# Side-chain replacements in a minibinder against ribosomal protein uS11

The target is small ribosomal subunit protein uS11.

Target sequence: MARKTNTRKKRVKKNIEAGIAHIRSTFNNTIVTLTDTHGNALSWSSAGALGFRGSRKSTPFAAQMAAEAASKVAMEHGLKTLEVTVKGPGAGREAAIRALQAAGLEVTAIRDVTPVPHNGCRPPKRRRV

Starting binder sequence: SRAERRYRALDEAVELIEEAVNEGLSGDDEDELIRHVFSMAGAAETDEDIDSIPRRAGRLVREYQARAAQ

Predicted complex (target, then binder):
């Protein structure tokens, strides 16, 4: 018996095994963007895009869902490893990182780039001597 | 790198949107503006395209604020 295998149309896969996860967690929303190392967005998601509204957009659960959705799409492009950059004070940043790892992505580095109020705008003067 | 440039431009644009929300822009308008900004970032091919993203986002934010004031 000849086995007939339907060849499905191939989706062009980007050859992107390493990338960067950008997690922006604010009081109003959680936004997850996965890019390659060349600057091309592979996928993104946000709590608002998933239908969360109001204060629910900044919850750990919404962040988990946003990271999971973005990860699924990025892994279809071959993504395997990520460096993670997090910005903002929201409660969801840890949940988003864990969701990336749970999806099967290897997190190789985590950088917290939340802006600090500033020492550079107001450097210490020599008064304390 | 161009990836860092693209993300930085996107981040600046999102910051403008969030400032507008703090000033009273609705959450629905925020979601629309975020979609526009990600579309800009995805379509950007040159350094000039990338560098224009915050300015274009700022213009959209002002348009949305003006609609809300009617």

All structures and binding outcomes here are computed predictions, not experimental measurements.

## Both helices and the strands around target I31

In round 1, the binder replacements R6Q and D31K are predicted to leave it less able to bind than the parent, the best design so far. In the parent, R6 on helix 1 hydrogen-bonds to the backbone of target G39, and D31 on helix 2 forms a salt bridge with target K57. The variant cannot be placed reliably on the target. Repulsion between the new lysine and K57 is plausible, but the two replacements cannot be judged separately.

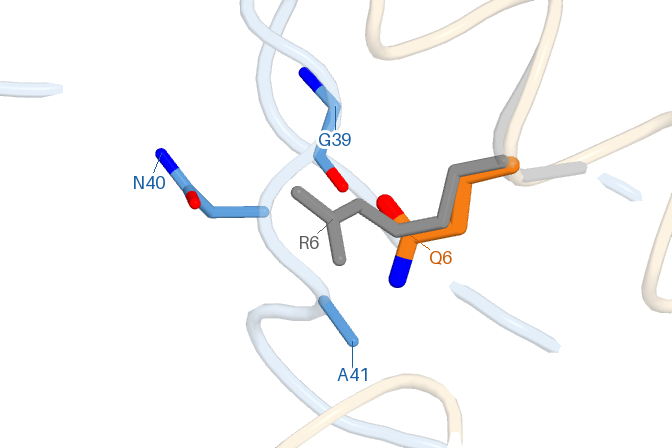
R6Q, with the variant laid onto the parent's pose near target G39, N40 and A41; the old side chain is gray, the new one orange and target residues blue. The close-ups each come from a single predicted structure, whose polar contacts are dashed; only those that persist from model to model count as bonds in the text.

Round 2 tries F38M, which is expected to bind about as tightly as the parent. Binder F38, on helix 2, lies against target I31, T33 and W44, and methionine keeps I31 and W44. A flexible hydrophobic chain apparently stands in for the ring without adding anything, so the parent stays.

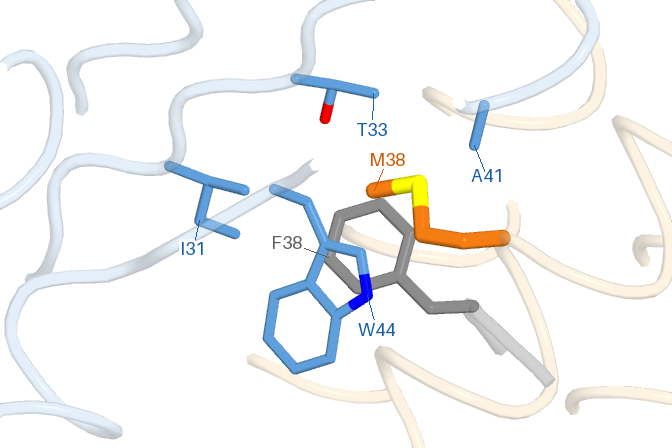
F38M beside target I31, T33 and W44.

Swapping in V14W and F38H in round 3 gives a stronger predicted binder. W14 on helix 1 meets target R24 and I31, as valine did. Binder H38 gives up I31, stays against W44 and hydrogen-bonds to T33, while binder I34 now reaches I31. The broad indole may bury more surface, and histidine offers the threonine hydroxyl a polar partner, but neither can take sole credit. Both carry forward into the new parent.

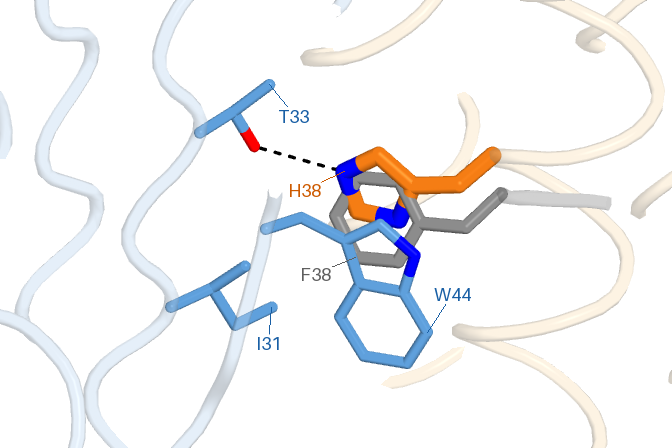
F38H with target I31, T33 and W44.

## Helix 2, from target W44 to the basic patch

Incorporating E30N and H38R in round 4 is predicted to reduce affinity sharply. The parent's E30 hydrogen-bonds to target N29 and pairs with K57, while its H38 engages target T33 and W44. The variant has no dependable pose, so any explanation is tentative: asparagine lacks the charge that attracts K57, and arginine may be too long for the histidine's site.

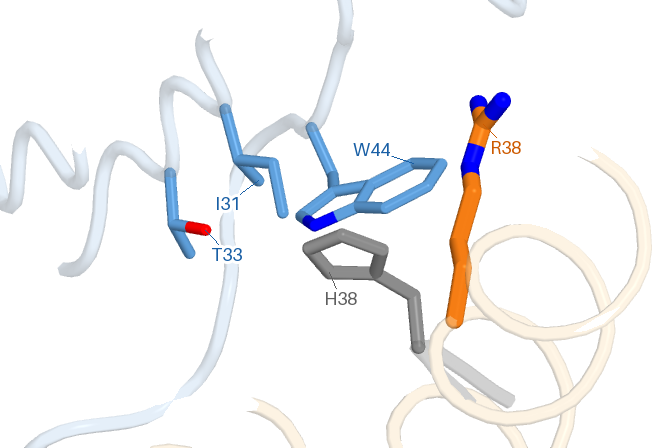
Binder H38R near target I31, T33 and W44.

Round 5 brings D31L, which the predictions flag as a possible affinity loss. In this parent, binder D31 rests against target G48, whereas leucine touches A49. That small shift explains little. With target R53 and K57 in the area, a negative charge may be worth more here than a hydrophobic contact.

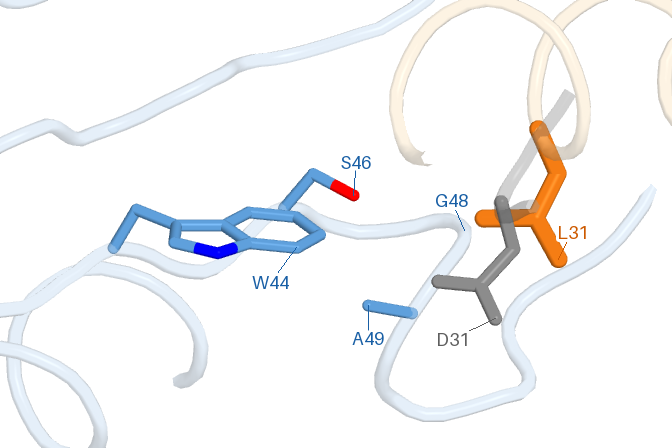
D31L beside target S46, G48 and A49.

In round 6, modelled binding by the G27E variant far surpasses that of the parent. Binder G27 only grazes target K57. Glutamate forms a salt bridge with that lysine, lies along R53 and hydrogen-bonds to the backbone of G54. It seems to supply both the reach and the charge this basic patch needs, and G27E joins the parent.

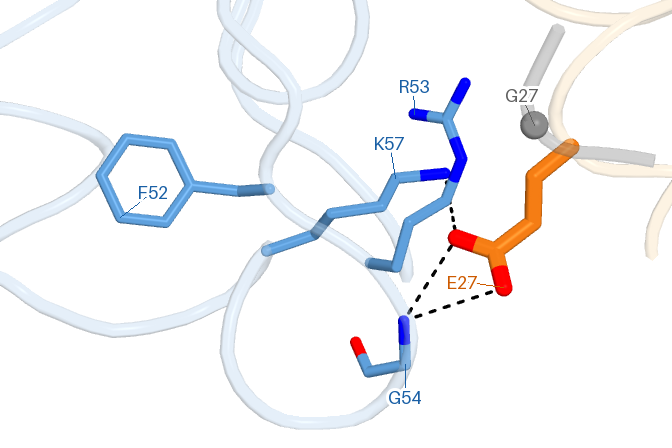
G27E with target F52, R53, G54 and K57.

## The start of helix 1 and the target G39 loop

Round 7 combines A3S and R6H, and is expected to leave the binder less able to bind. S3 keeps alanine's contact with target H38 and adds a hydrogen bond between the backbones. H6 still touches target G39 but loses arginine's packing and hydrogen bond with N40. That loss may outweigh the new bond, though either replacement could be responsible.

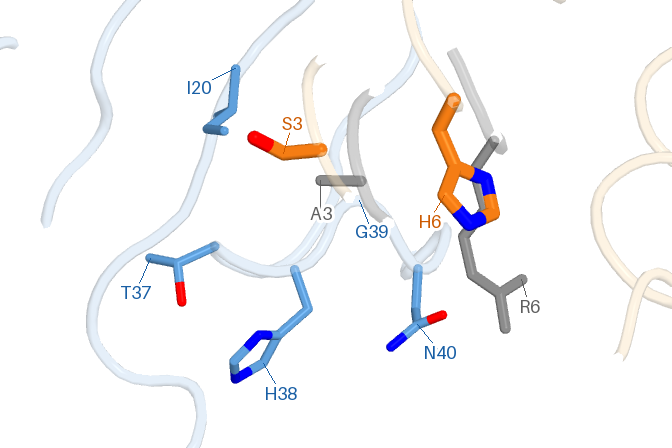
A3S and R6H near target H38, G39 and N40.

The R6L variant of round 8 is computed to bind about as tightly as the parent. Leucine also loses target N40, but it keeps G39 and reaches T35. Binder A3 leaves target H38, while binder R2 settles against H38 and G39 and hydrogen-bonds to the H38 backbone. These gains and losses may roughly cancel. The parent keeps R6.

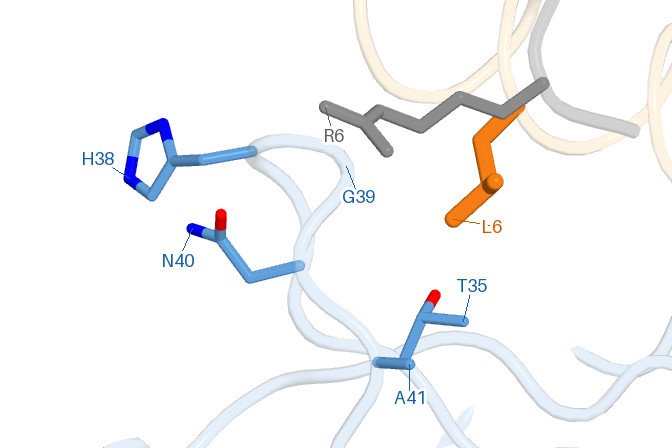
R6L among target T35, H38, G39 and N40.

## Helix 2 at target W44 and K57

Swapping in R35L in round 9 makes a much weaker predicted binder. Both side chains lie against target W44, so the contacts do not explain the drop. One possibility is that arginine's flat, charged end interacts with the indole ring in a way that leucine cannot.

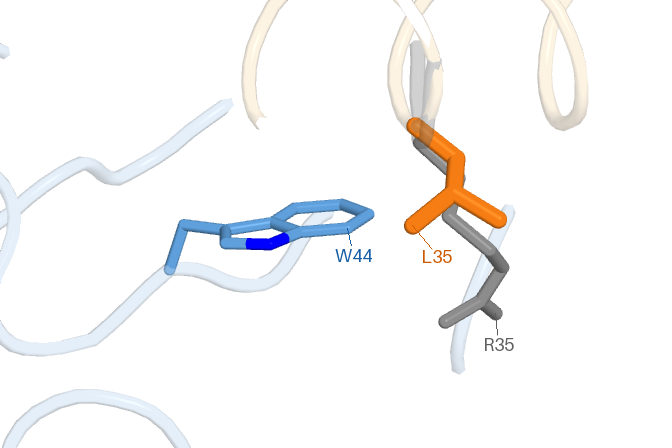
R35L beside target W44.

Round 10 incorporates E27D and D47L, which are expected to reduce affinity greatly. D27 retains the hydrogen bond to target G54 and the salt bridge with K57, but packs against K57 instead of R53. Binder position 47, on helix 3, has no lasting target contact before or after. The shorter acid may fit less well, or D47L may disturb the binder's own fold; this round cannot tell which.

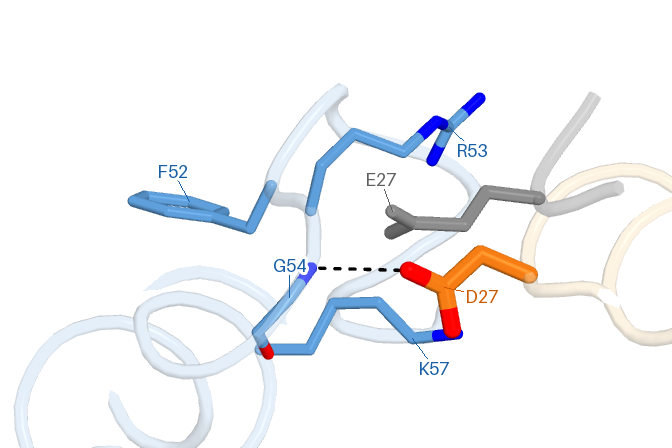
E27D with target R53, G54 and K57.

## Helix 1 along the target's loop and strands

In round 11, A3H is flagged for a possible loss of predicted affinity. The histidine keeps target H38 and reaches I20, and binder H38 gains packing against target T33. However, binder R6 no longer packs against target N40. Extra bulk at position 3 may unsettle the neighbouring arginine.

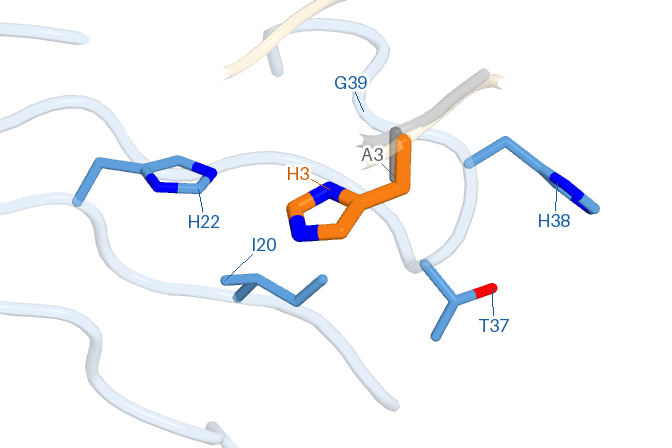
A3H near target I20, H22 and H38.

With R6T in round 12, computed binding trails that of the parent. Threonine touches target G39 and hydrogen-bonds to its backbone, but loses N40. New packing of binder R2 against target H38, and of binder H38 against target T33, apparently does not compensate. Position 6 may need to reach beyond G39 or offer more nonpolar surface than threonine has.

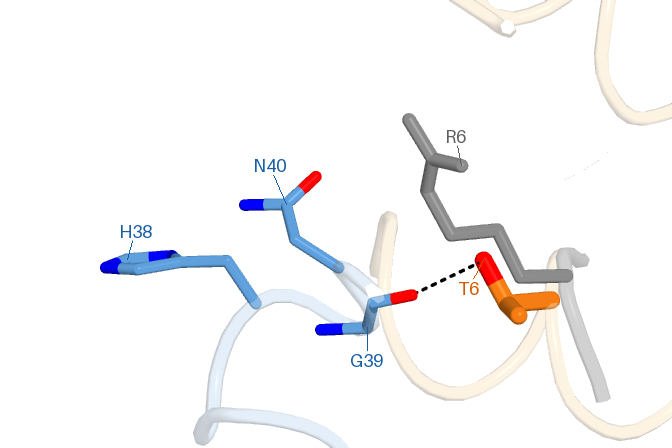
R6T beside target H38, G39 and N40.

Round 13 pairs R6L with E15D, which is predicted to leave the binder about as able to bind as before. L6 touches only target G39, and binder R2 hydrogen-bonds to the backbone of target H38 as A3 loses that residue. Binder H38 again packs against target T33. Further along helix 1, shortening E15 switches its salt bridge from target K87 to R24, so having another basic partner nearby may make the change tolerable. Neither replacement is kept.

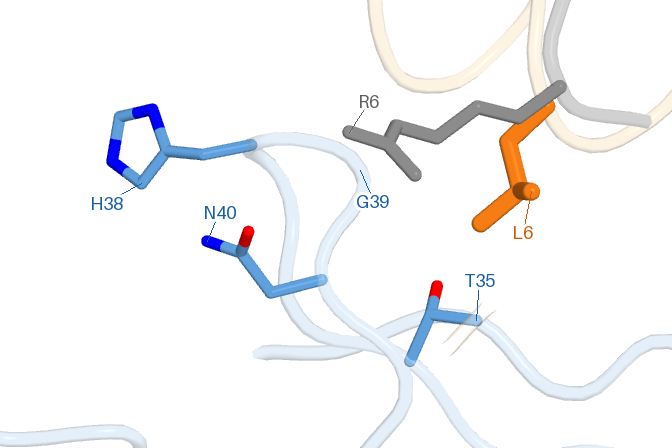
R6L near target T35, H38, G39 and N40.

## Charged and aromatic contacts across both helices

The round 14 variant, E27R with E30Q, is modelled as binding far less tightly than the parent. Both parent glutamates form salt bridges with target K57. No trustworthy pose emerges for the variant, but reversing one charge and removing the other would plausibly turn attraction to the target's R53 and K57 patch into repulsion.

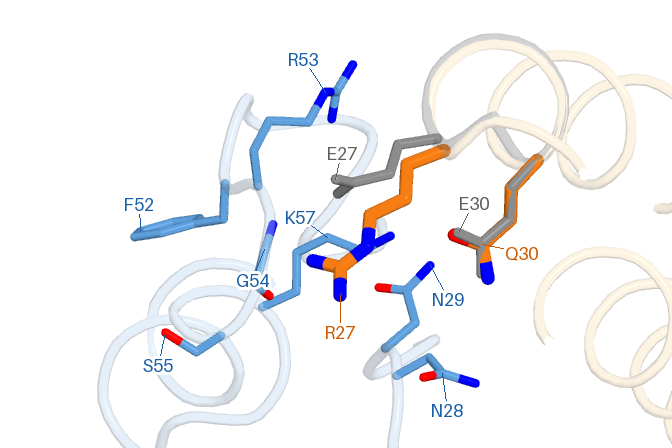
E27R and E30Q, with the variant laid onto the parent's pose near target N29, R53, G54 and K57.

Swapping in R6L and H38M in round 15 is expected to give a weaker binder. L6 keeps target G39 and loses N40, while M38 lies against target T33 and W44 without histidine's hydrogen bond. Binder A3 loses target H38, and binder R35 loses W44. Since R6L alone is roughly neutral, H38M is the likelier cause, perhaps through the missing T33 bond or the lost R35 contact.

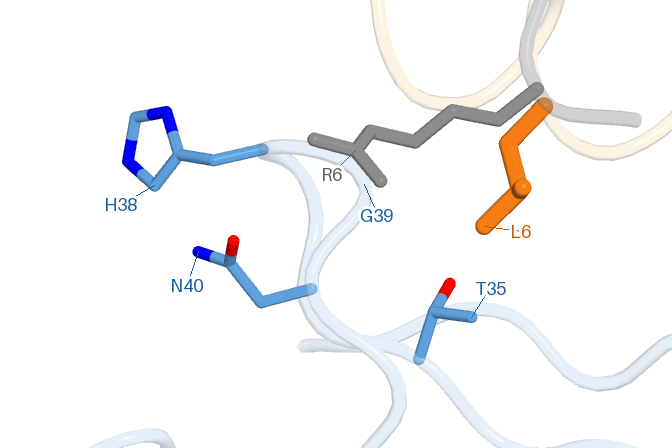
R6L with target T35, H38, G39 and N40.

Incorporating Y7H and R35W in round 16 lowers predicted affinity. Binder Y7 spans target H22 and T85, whereas the smaller histidine reaches only H22. W35 still meets target W44. Binder R6 also loses its packing against target N40, and binder D11 its salt bridge with target R24. Helix 1 may sit less snugly, or tryptophan may be a poor substitute for arginine; the effects are not separated.

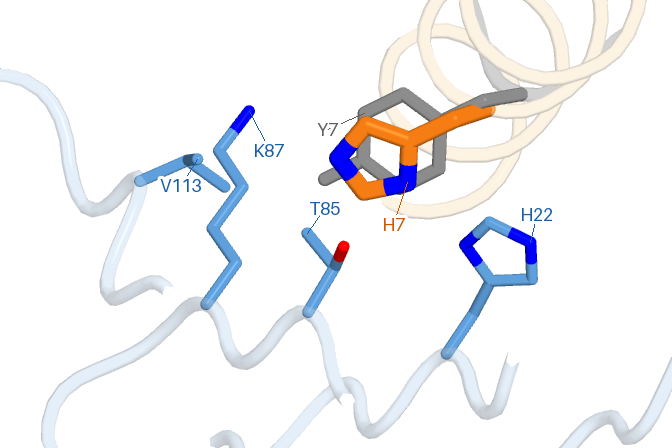
Y7H among target H22, T85, K87 and V113.

Round 17 tests D11E, flagged by the predictions for a possible large affinity loss. Glutamate preserves the salt bridges to target R24 and K87, but the backbone hydrogen bond with R24 disappears, and binder Y7 loses target T85. The charge is unchanged, so the extra methylene probably spoils a close geometric fit.

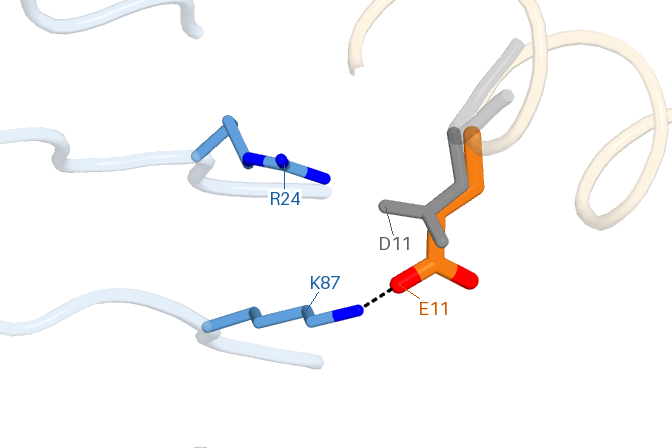
D11E with target R24 and K87.

In round 18, predicted binding by the E27P variant falls far behind that of the parent. Proline only brushes target R53 and K57, with no salt bridge and no hydrogen bond to G54. Losing the carboxylate is the simplest explanation, though proline could also alter the backbone of helix 2.

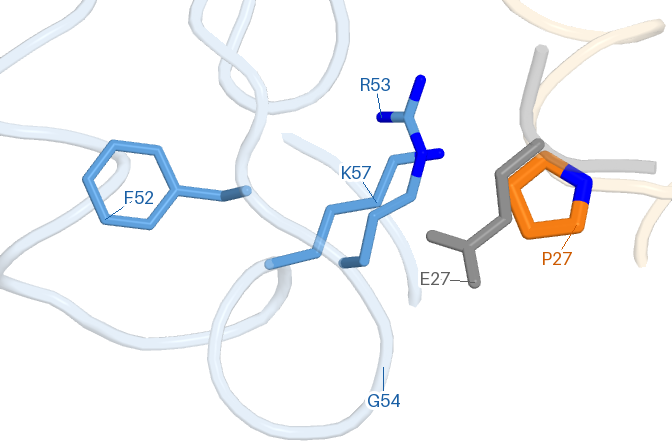
E27P near target F52, R53, G54 and K57.

## The whole interface

The best design is the parent from round 6, carrying V14W, G27E and F38H. Its predicted binding is far better than that of the start, and its interface is modelled with confidence.

Final binder sequence: SRAERRYRALDEAWELIEEAVNEGLSEDDEDELIRHVHSMAGAAETDEDIDSIPRRAGRLVREYQARAAQ

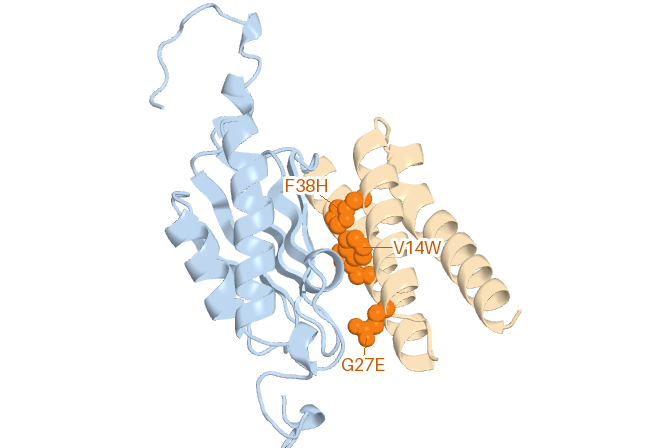
The final complex, with the target pale blue, the binder pale orange and side chains that differ from the start as orange spheres.

The predictions favor acidic side chains on helix 2 facing target R53 and K57. Glutamate at binder position 27 has the clearest support, with D28, E30 and D31 alongside it. Further along, binder I34, R35 and H38 gather around target W44. Arginine is strongly preferred to leucine at 35, and histidine at 38 supplies a hydrogen bond to target T33.

On helix 1, the predictions favor the short aspartate at 11, joined by acids at 15 and 18 around target R24 and K87. Binder Y7 and W14 provide aromatic packing, though neither position is tested alone. A small alanine suits position 3, and position 6 accepts arginine or leucine.

The changes to avoid are removing or reversing negative charge opposite the basic patch, lengthening D11, adding bulk at position 3 and putting a short polar residue at 6. Keeping the same charge or the same contact partner does not guarantee the same predicted affinity, because side-chain length and shape appear to matter too.